Engineer: What is the target, and how does the starting design sit on it?

Analyst: The target is an archaeal AbiEi antitoxin C-terminal domain-containing protein, possibly just one domain of it, and the design is a 72-residue minibinder. Every structure and every effect on binding here comes from computation, not experiment.

Engineer: For reference, the target sequence is: MSEMKTILVWKKLILEKRRITTSGRIKELAVKMDKNGIRTIRYLQEHGYLIRVLRGFYYVKTPDEREGGYLEHSIYEIVAMALKEKGVGRWYFGLETALKLNNMTHEYYATIYVITDSFETTKIIKIQNYDFRFLKWAGHHFEFGISRKGTLRYSDNEKTVLDIAYQTYRRNSGSNHSLNTIKEYSGLLDIAKLKKYLKRYPVRFQRFSEGII

The starting binder is: MEEEIKKMSREELIEQAKDDAYLIAMDTIMIQAVIKAGKAGTKEGKKRLRNTLEELREFIKRFELTIEELLK

Predicted starting complex, target first:
């Protein structure tokens, strides 16, 4: 019956109606029940009560999710909830991830890209068997072209294509391959929006891309 | 259990009642989840149902005593 107090921590977390909780909160509840905080977190993760999302941030599974082997929220929604709890004010799913979220492609992309203004990861991290990369970008990237659907934030068609093209341009300066994404998806783009957004990128990139926009 | 409840302040009784009402609801949801997942016939599911039901009975007993004390 020693595990009942550990599971009671999980029951208390559900009572708080938080879908994302913190290691600090779990430890606080564990202490009230005379349980070790780190061991409580480990037990709840290993037995499918919690999913680690970000360092110190955990998704709290419901009984139905735990027993039924499904999640009520997509991995995108779970990460969005964790970013909110972490207090990350500006973020969006971008690059190839946003191609998928905008239904612009059927291709598989292994890595899910999250653009933020506050932190990045140096390595790909795993969240529930998905590969994530967090990139820290300058604040002006968050001032245009971001779509919202429920809790999700992602770059719209035009911003997504320009962001991918710009990243390729940076890696391969002067290469026409940098513009292949714009050409490939041109039929899905509003040209007026594309031209308006382009002005938000460095002038050298604007000049480089003028021939096809 | 009954003697401890009789010693509680009104504020303590209210907090205990809120806790036990929630725990009763949570245990019924846990039982429902096992059944919905089709696990009621499995060895593990039966054990979980039995343990949760035993726990539920204890929560109900404590809840009843707490509410009766509040009614005084």
């Amino acid at each position: 019956m020693s595990e009942m107090k550990t599971i009671l921590v999980w029951k208390k977390l559900i009572l708080e109606k938080r879908r994302i909780t913190t290691s600090g909160r779990i430890k606080e509840l564990a202490v009230k029940m005379d349980k070790n905080g780190i061991r409580t977190i480990r037990y709840l993760q290993e037995h499918g009560y919690l999913i680690r999302v970000l360092r110190g941030f955990y998704y709290v599974k419901t009984p139905d999710e735990r027993e039924g082997g499904y999640l009520e929220h997509s991995i995108y929604e779970i990460v969005a909830m964790a970013l909110k709890e972490k207090g990350v004010g500006r973020w969006y799913f971008g690059l190839e991830t946003a191609l998928k979220l905008n239904n612009m492609t059927h291709e598989y992309y292994a890595t899910i890209y999250v653009i933020t203004d506050s932190f990045e990861t140096t390595k790909i991290i795993k969240i529930q068997n998905y590969d994530f990369r967090f990139l820290k970008w300058a604040g002006h990237h968050f001032e245009f072209g971001i779509s919202r659907k429920g809790t999700l934030r992602y770059s719209d068609n035009e911003k997504t294509v320009l962001d991918i093209a710009y990243q390729t341009y940076r890696r391969n300066s002067g290469s026409n391959h940098s513009l292949n994404t714009i050409k490939e998806y041109s039929g899905l783009l509003d040209i007026a929006k594309l031209k308006k957004y382009l002005k938000r990128y460095p002038v050298r990139f604007q000049r480089f891309s003028e021939g096809i926009i | 259990m009954e003697e401890e409840i009789k010693k509680m302040s009104r504020e303590e009784l209210i907090e205990q009642a809120k806790d036990d009402a929630y725990l009763i609801a949570m245990d019924t949801i846990m039982i429902q989840a096992v059944i919905k997942a089709g696990k009621a016939g499995t060895k593990e599911g039966k054990k979980r149902l039995r343990n949760t039901l035993e726990e539920l009975r204890e929560f109900i007993k404590r809840f009843e005593l707490t509410i009766e004390e509040l009614l005084k």

Analyst: The binder's second helix does most of the touching. Its Y22, L23, M26, I29, M30 and A33 cover a helical patch made of the target's L8, W10, K11, I14, L15 and P63. Binder D19 pairs with target K12, and binder D27 and E55 with target K11. At the other end, binder K36 pairs with target D64, while binder V34, A37, K39 and R48 gather around target E67.

Engineer: The first trial is K36N, in the binder's second helix. What happens?

Analyst: It scores below the starting design. Lysine forms a salt bridge with target D64, and with asparagine the complex can no longer be modelled reliably. A shorter, uncharged side chain that is less suited to a helix may be the reason.

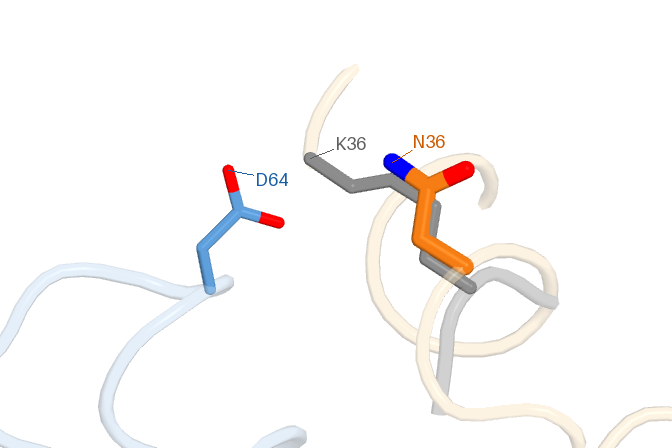
Binder K36N near target D64, with the old side chain gray, the new one orange and target residues blue. Only one of the repeated predictions is pictured each time, with dashes for its possible hydrogen bonds; only those that persist from model to model count as bonds in the text.

Engineer: What about D19F/A33I, both in that helix?

Analyst: Predicted affinity decreases sharply, and the binder's placement becomes uncertain. Phenylalanine cannot keep the salt bridge from D19 to target K12, and isoleucine adds branched bulk where A33 nestles against target P63, D64 and E67. Either mutation could be responsible.

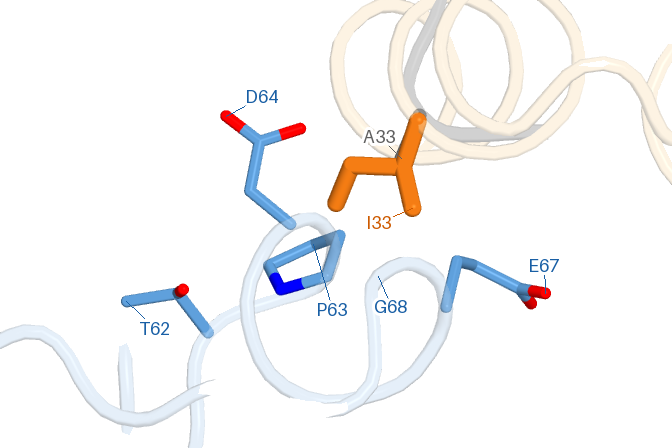
A33I laid onto the earlier design's pose, with target T62, P63, D64, E67 and G68.

Engineer: How does A37S do?

Analyst: It scores far below the starting design. A37 rests against target E67, and the serine variant has no dependable docking arrangement. A hydroxyl may be costly to bury there, and serine supports a helix less well than alanine.

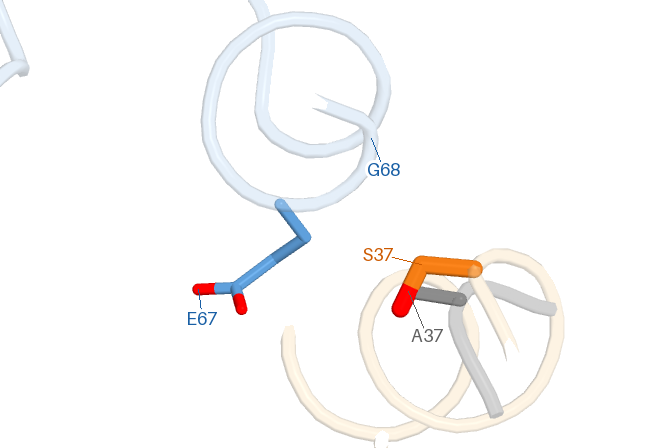
A37S beside target E67 and G68.

Engineer: Next is Y22Q/M26L.

Analyst: Predicted affinity increases greatly, and this becomes the best design so far. Q22 gives up tyrosine's hydrogen bonds to the backbone of target K11 and L15 but still lies against L15. L26 keeps methionine's contacts with target K11, I14 and P63 and trades W10 for L15, which binder L23 now reaches too. Closer hydrophobic packing around L15 is a plausible explanation, though the credit cannot be divided between the mutations.

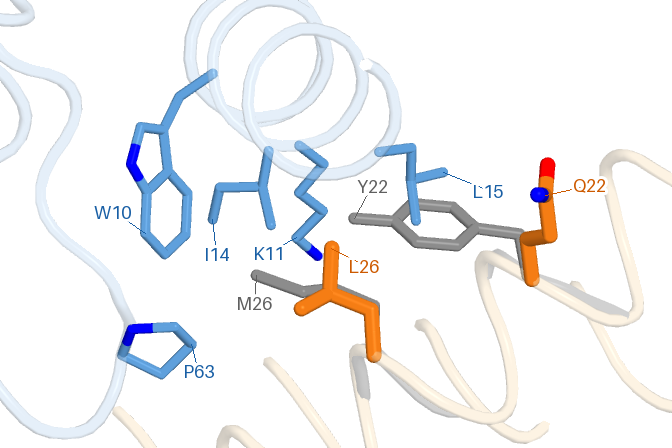
M26L and Y22Q with target W10, K11, I14, L15 and P63.

Engineer: On that design, what does D19E/E58Y do?

Analyst: It scores about level with the best design so far, so it is not kept. E19 preserves the salt bridge to target K12, and position 58, in the third helix, makes no lasting contact with either side chain. Binder L26 loses touch with target L15, at no evident net cost.

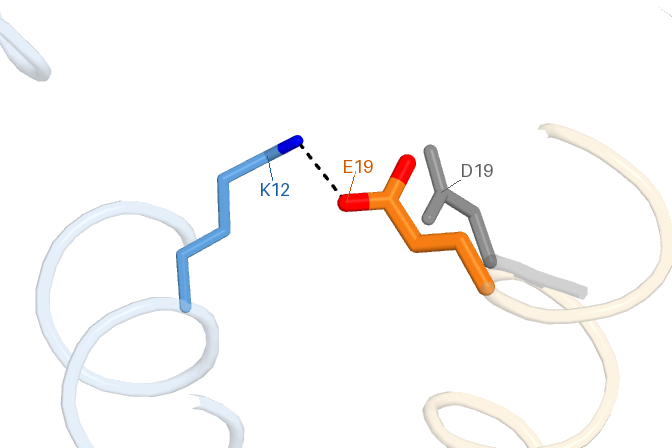
D19E beside target K12.

Engineer: And R48H, in the third helix?

Analyst: Predicted affinity is essentially unchanged, and arginine stays. R48 lies against target E67 and forms a salt bridge with it, but also sits near the positive target R66. Histidine makes a hydrogen bond to E67 instead. The weaker attraction may be offset by less repulsion.

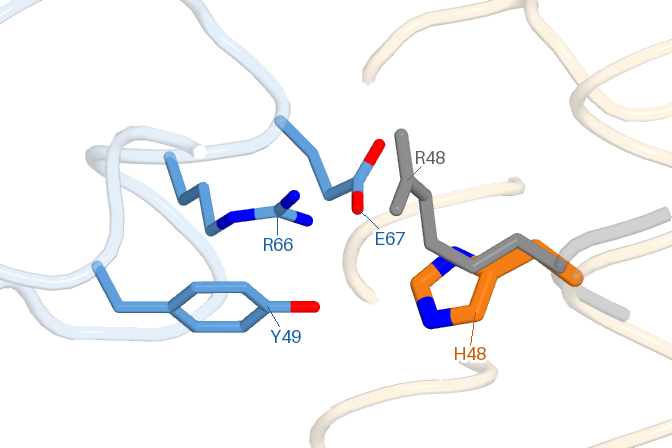
R48H with target Y49, R66 and E67.

Engineer: What comes of V34K/R48Q?

Analyst: The pair is expected to hurt. K34 keeps valine's contact with target E67 and adds a salt bridge, but Q48 only grazes E67, and binder K39 loses its hydrogen bond to that residue's backbone. The new charge pair apparently does not make up for the disturbed arrangement, though neither mutation is tested alone.

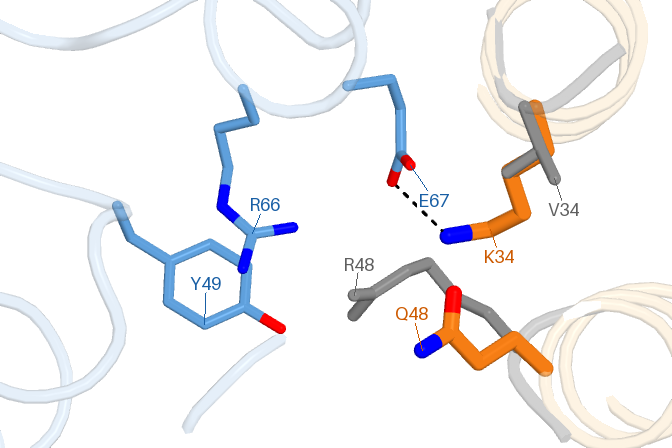
R48Q and V34K with target Y49, R66 and E67.

Engineer: How does L26F/A33D fare?

Analyst: It scores far below the best design so far, with no trustworthy model of the complex. Phenylalanine may be too large for leucine's place among target K11, I14, L15 and P63. Aspartate puts a negative charge where alanine touches the acidic target D64 and E67. Both are plausible causes.

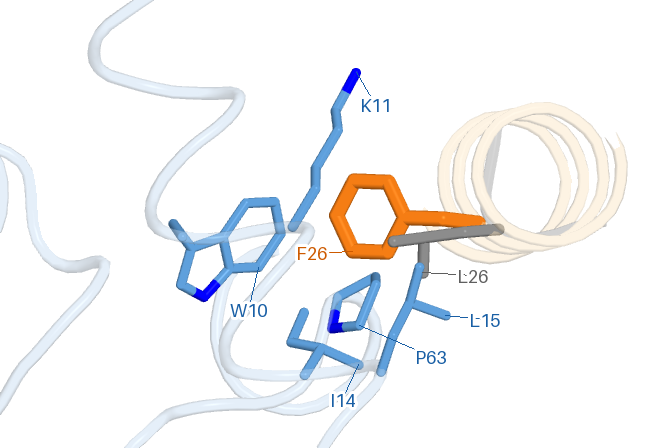
L26F laid onto the earlier design's pose, with target W10, K11, I14, L15 and P63.

Engineer: What about Q22E by itself?

Analyst: It is expected to make little difference, and glutamine stays. Both side chains lie against target L15. They have nearly the same shape, so this contact seems indifferent to the charge at the tip.

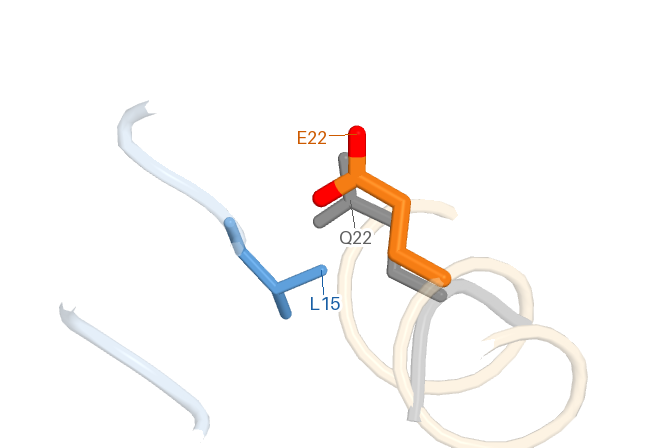
Q22E beside target L15.

Engineer: And Q22F at the same position?

Analyst: Predicted affinity decreases. Phenylalanine still touches target L15, but binder L26 no longer does. The ring may obstruct its neighbour's packing, which would fit the gain when tyrosine was replaced. That lost contact cannot be the whole story, since D19E/E58Y loses it too without a penalty.

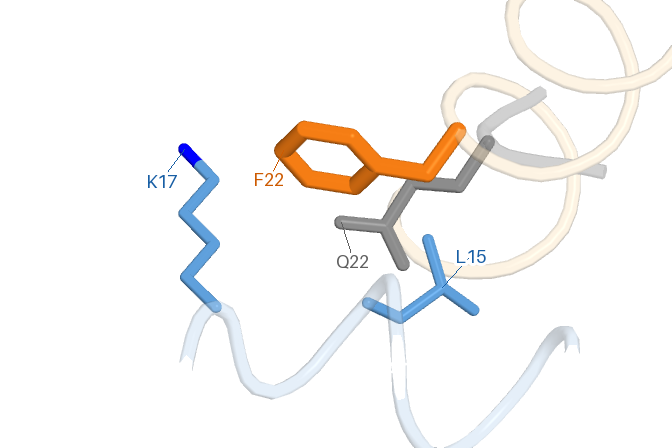
Q22F with target L15 and K17.

Engineer: Next comes L26E/V34L.

Analyst: That is expected to hurt badly, and the binder has no well-defined position on the target. Glutamate brings a charge into leucine's largely hydrophobic site by target I14, L15 and P63, where shedding water would be costly. L34 also adds bulk where valine meets target E67, so the blame cannot be assigned.

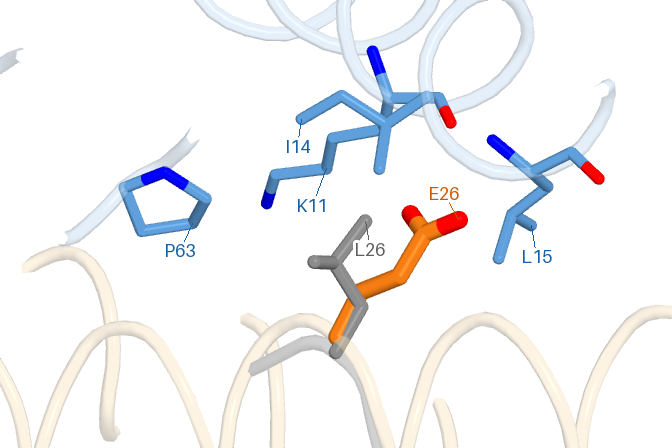
L26E laid onto the earlier design's pose, with target K11, I14, L15 and P63.

Engineer: What does D19N/N51V give?

Analyst: Predicted affinity holds about steady, and neither mutation is kept. N19 loses the salt bridge and only brushes target K12. In the third helix, V51 gives up asparagine's faint contact with target M4. The pairing with K12 therefore looks dispensable.

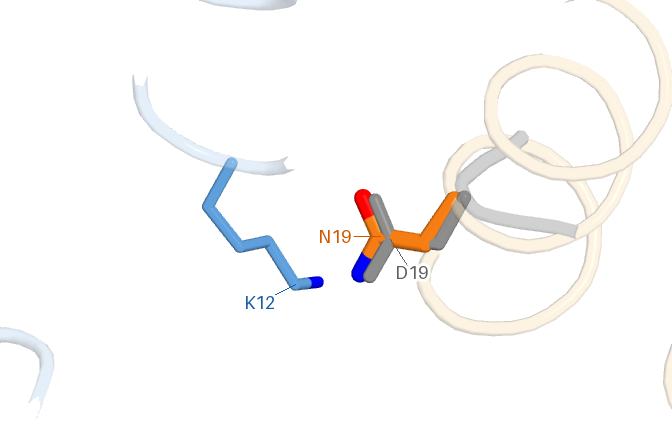
D19N beside target K12.

Engineer: And A33Y/E55I?

Analyst: It scores far below the best design so far, and the docking is again unreliable. Tyrosine probably cannot fit in alanine's space against target P63, D64 and E67. Isoleucine also removes the charge that E55, lying by target M4, uses to pair with target K11. Every replacement of A33 has come with a large predicted loss, but always alongside another mutation.

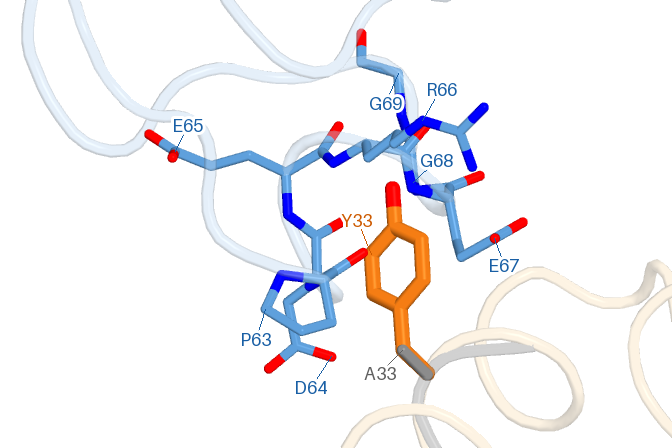
A33Y laid onto the earlier design's pose, with target P63, D64, E65, R66, E67, G68 and G69.

Engineer: How about Q22E/A37K?

Analyst: Predicted affinity decreases steeply. E22 still touches target L15 and was neutral alone, which points to A37K. Lysine spreads from alanine's spot on target E67 to D64 and G68, while binder K39 loses its salt bridge with E67. Despite its complementary charge, it seems to crowd the site. Together with A37S, this suggests that position 37 needs to be both small and nonpolar.

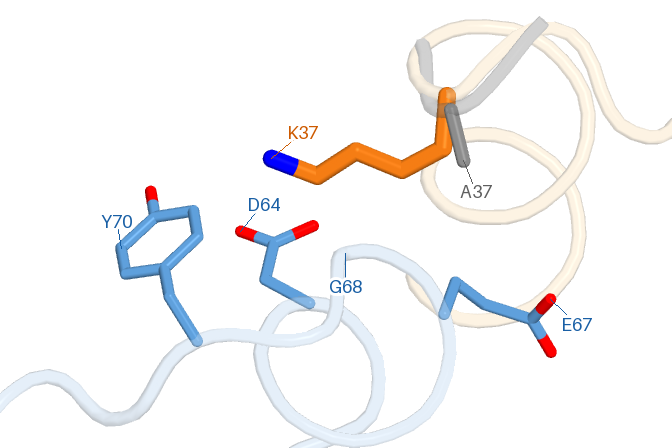
A37K with target D64, E67, G68 and Y70.

Engineer: What happens with E55A?

Analyst: It is expected to help, and it joins Y22Q/M26L in the best design so far. Glutamate lies against target M4 and forms a salt bridge with target K11. Alanine hardly reaches either, and binder E54 now meets M4. The contacts alone don't explain the gain. Perhaps E55 was redundant, since binder D27 already pairs with K11, and alanine favors the helix.

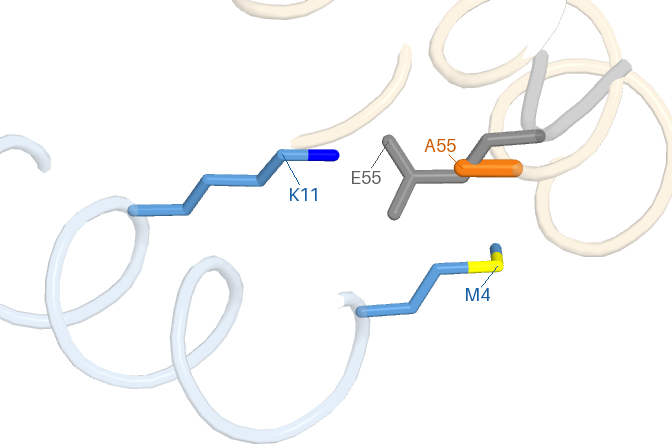
E55A with target M4 and K11.

Engineer: From there, what does K36R/I60V do?

Analyst: It scores on a par with the best design so far and is not carried forward. Arginine keeps the salt bridge to target D64, and position 60, in the third helix, stays clear of the target. Either long, positive side chain seems to serve at 36.

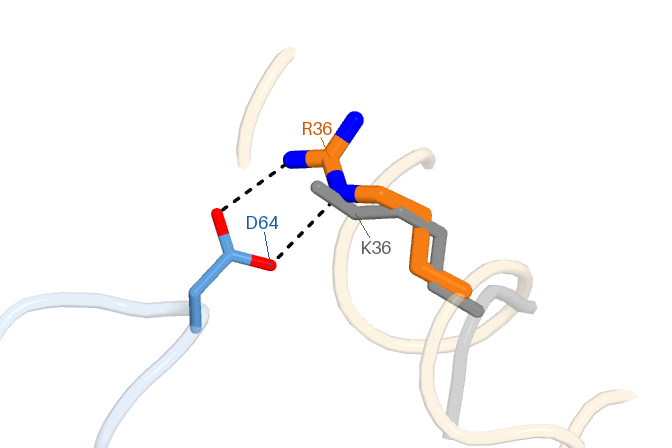
K36R beside target D64.

Engineer: And Q32K/E58Y?

Analyst: Predicted affinity barely moves, so these are left out too. Position 32, in the second helix, makes no regular contact before or after. Y58 now reaches target M4, while binder L26 loses target P63 and binder K36 loses its salt bridge with target D64. These changes may cancel, and they suggest that the K36N result reflects more than a missing salt bridge.

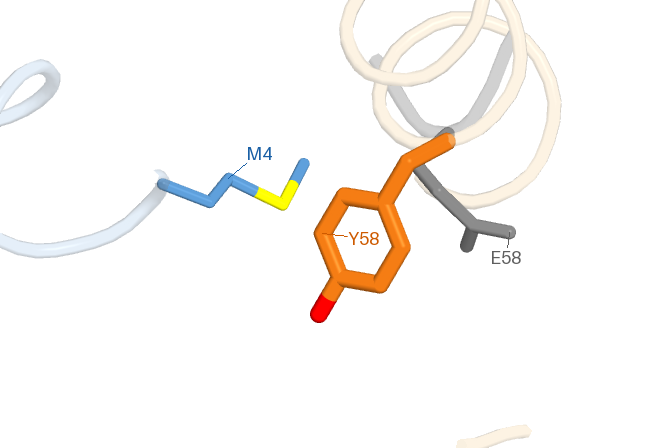
E58Y beside target M4.

Engineer: Which design is best overall?

Analyst: Y22Q/M26L/E55A, which scores far above the start and has a confidently predicted interface. Its sequence is: MEEEIKKMSREELIEQAKDDAQLIALDTIMIQAVIKAGKAGTKEGKKRLRNTLEALREFIKRFELTIEELLK

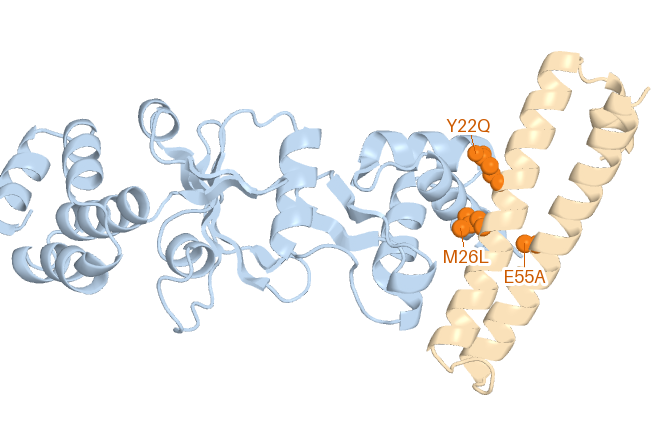
The final complex, with the target pale blue, the binder pale orange and the side chains that differ from the start as orange spheres.

Engineer: So what does this target want from a binder?

Analyst: The predictions favor a helix that lays aliphatic side chains, the binder's L23, L26, I29 and M30, across the target's L8, W10, K11, I14, L15 and P63. Binder E54 and F59 border that patch at target M4 and L8. Glutamine or glutamate suits binder position 22 better than phenylalanine, and alanine suits 55 better than glutamate.

Near target D64 and E67, they favor alanine at binder positions 33 and 37, with the evidence clearer for 37, and lysine or arginine at 36. Binder K39 holds target E67, supported by V34 and by arginine or histidine at 48. Binder D27 pairs with target K11, though it is never varied, while the charge at 19 appears optional.

The things to avoid are bulk or polarity at 33 and 37, asparagine at 36, and probably a ring or a charge at 26. An added salt bridge is no guarantee either: in these models, a close fit seems to count for more than extra charge pairs.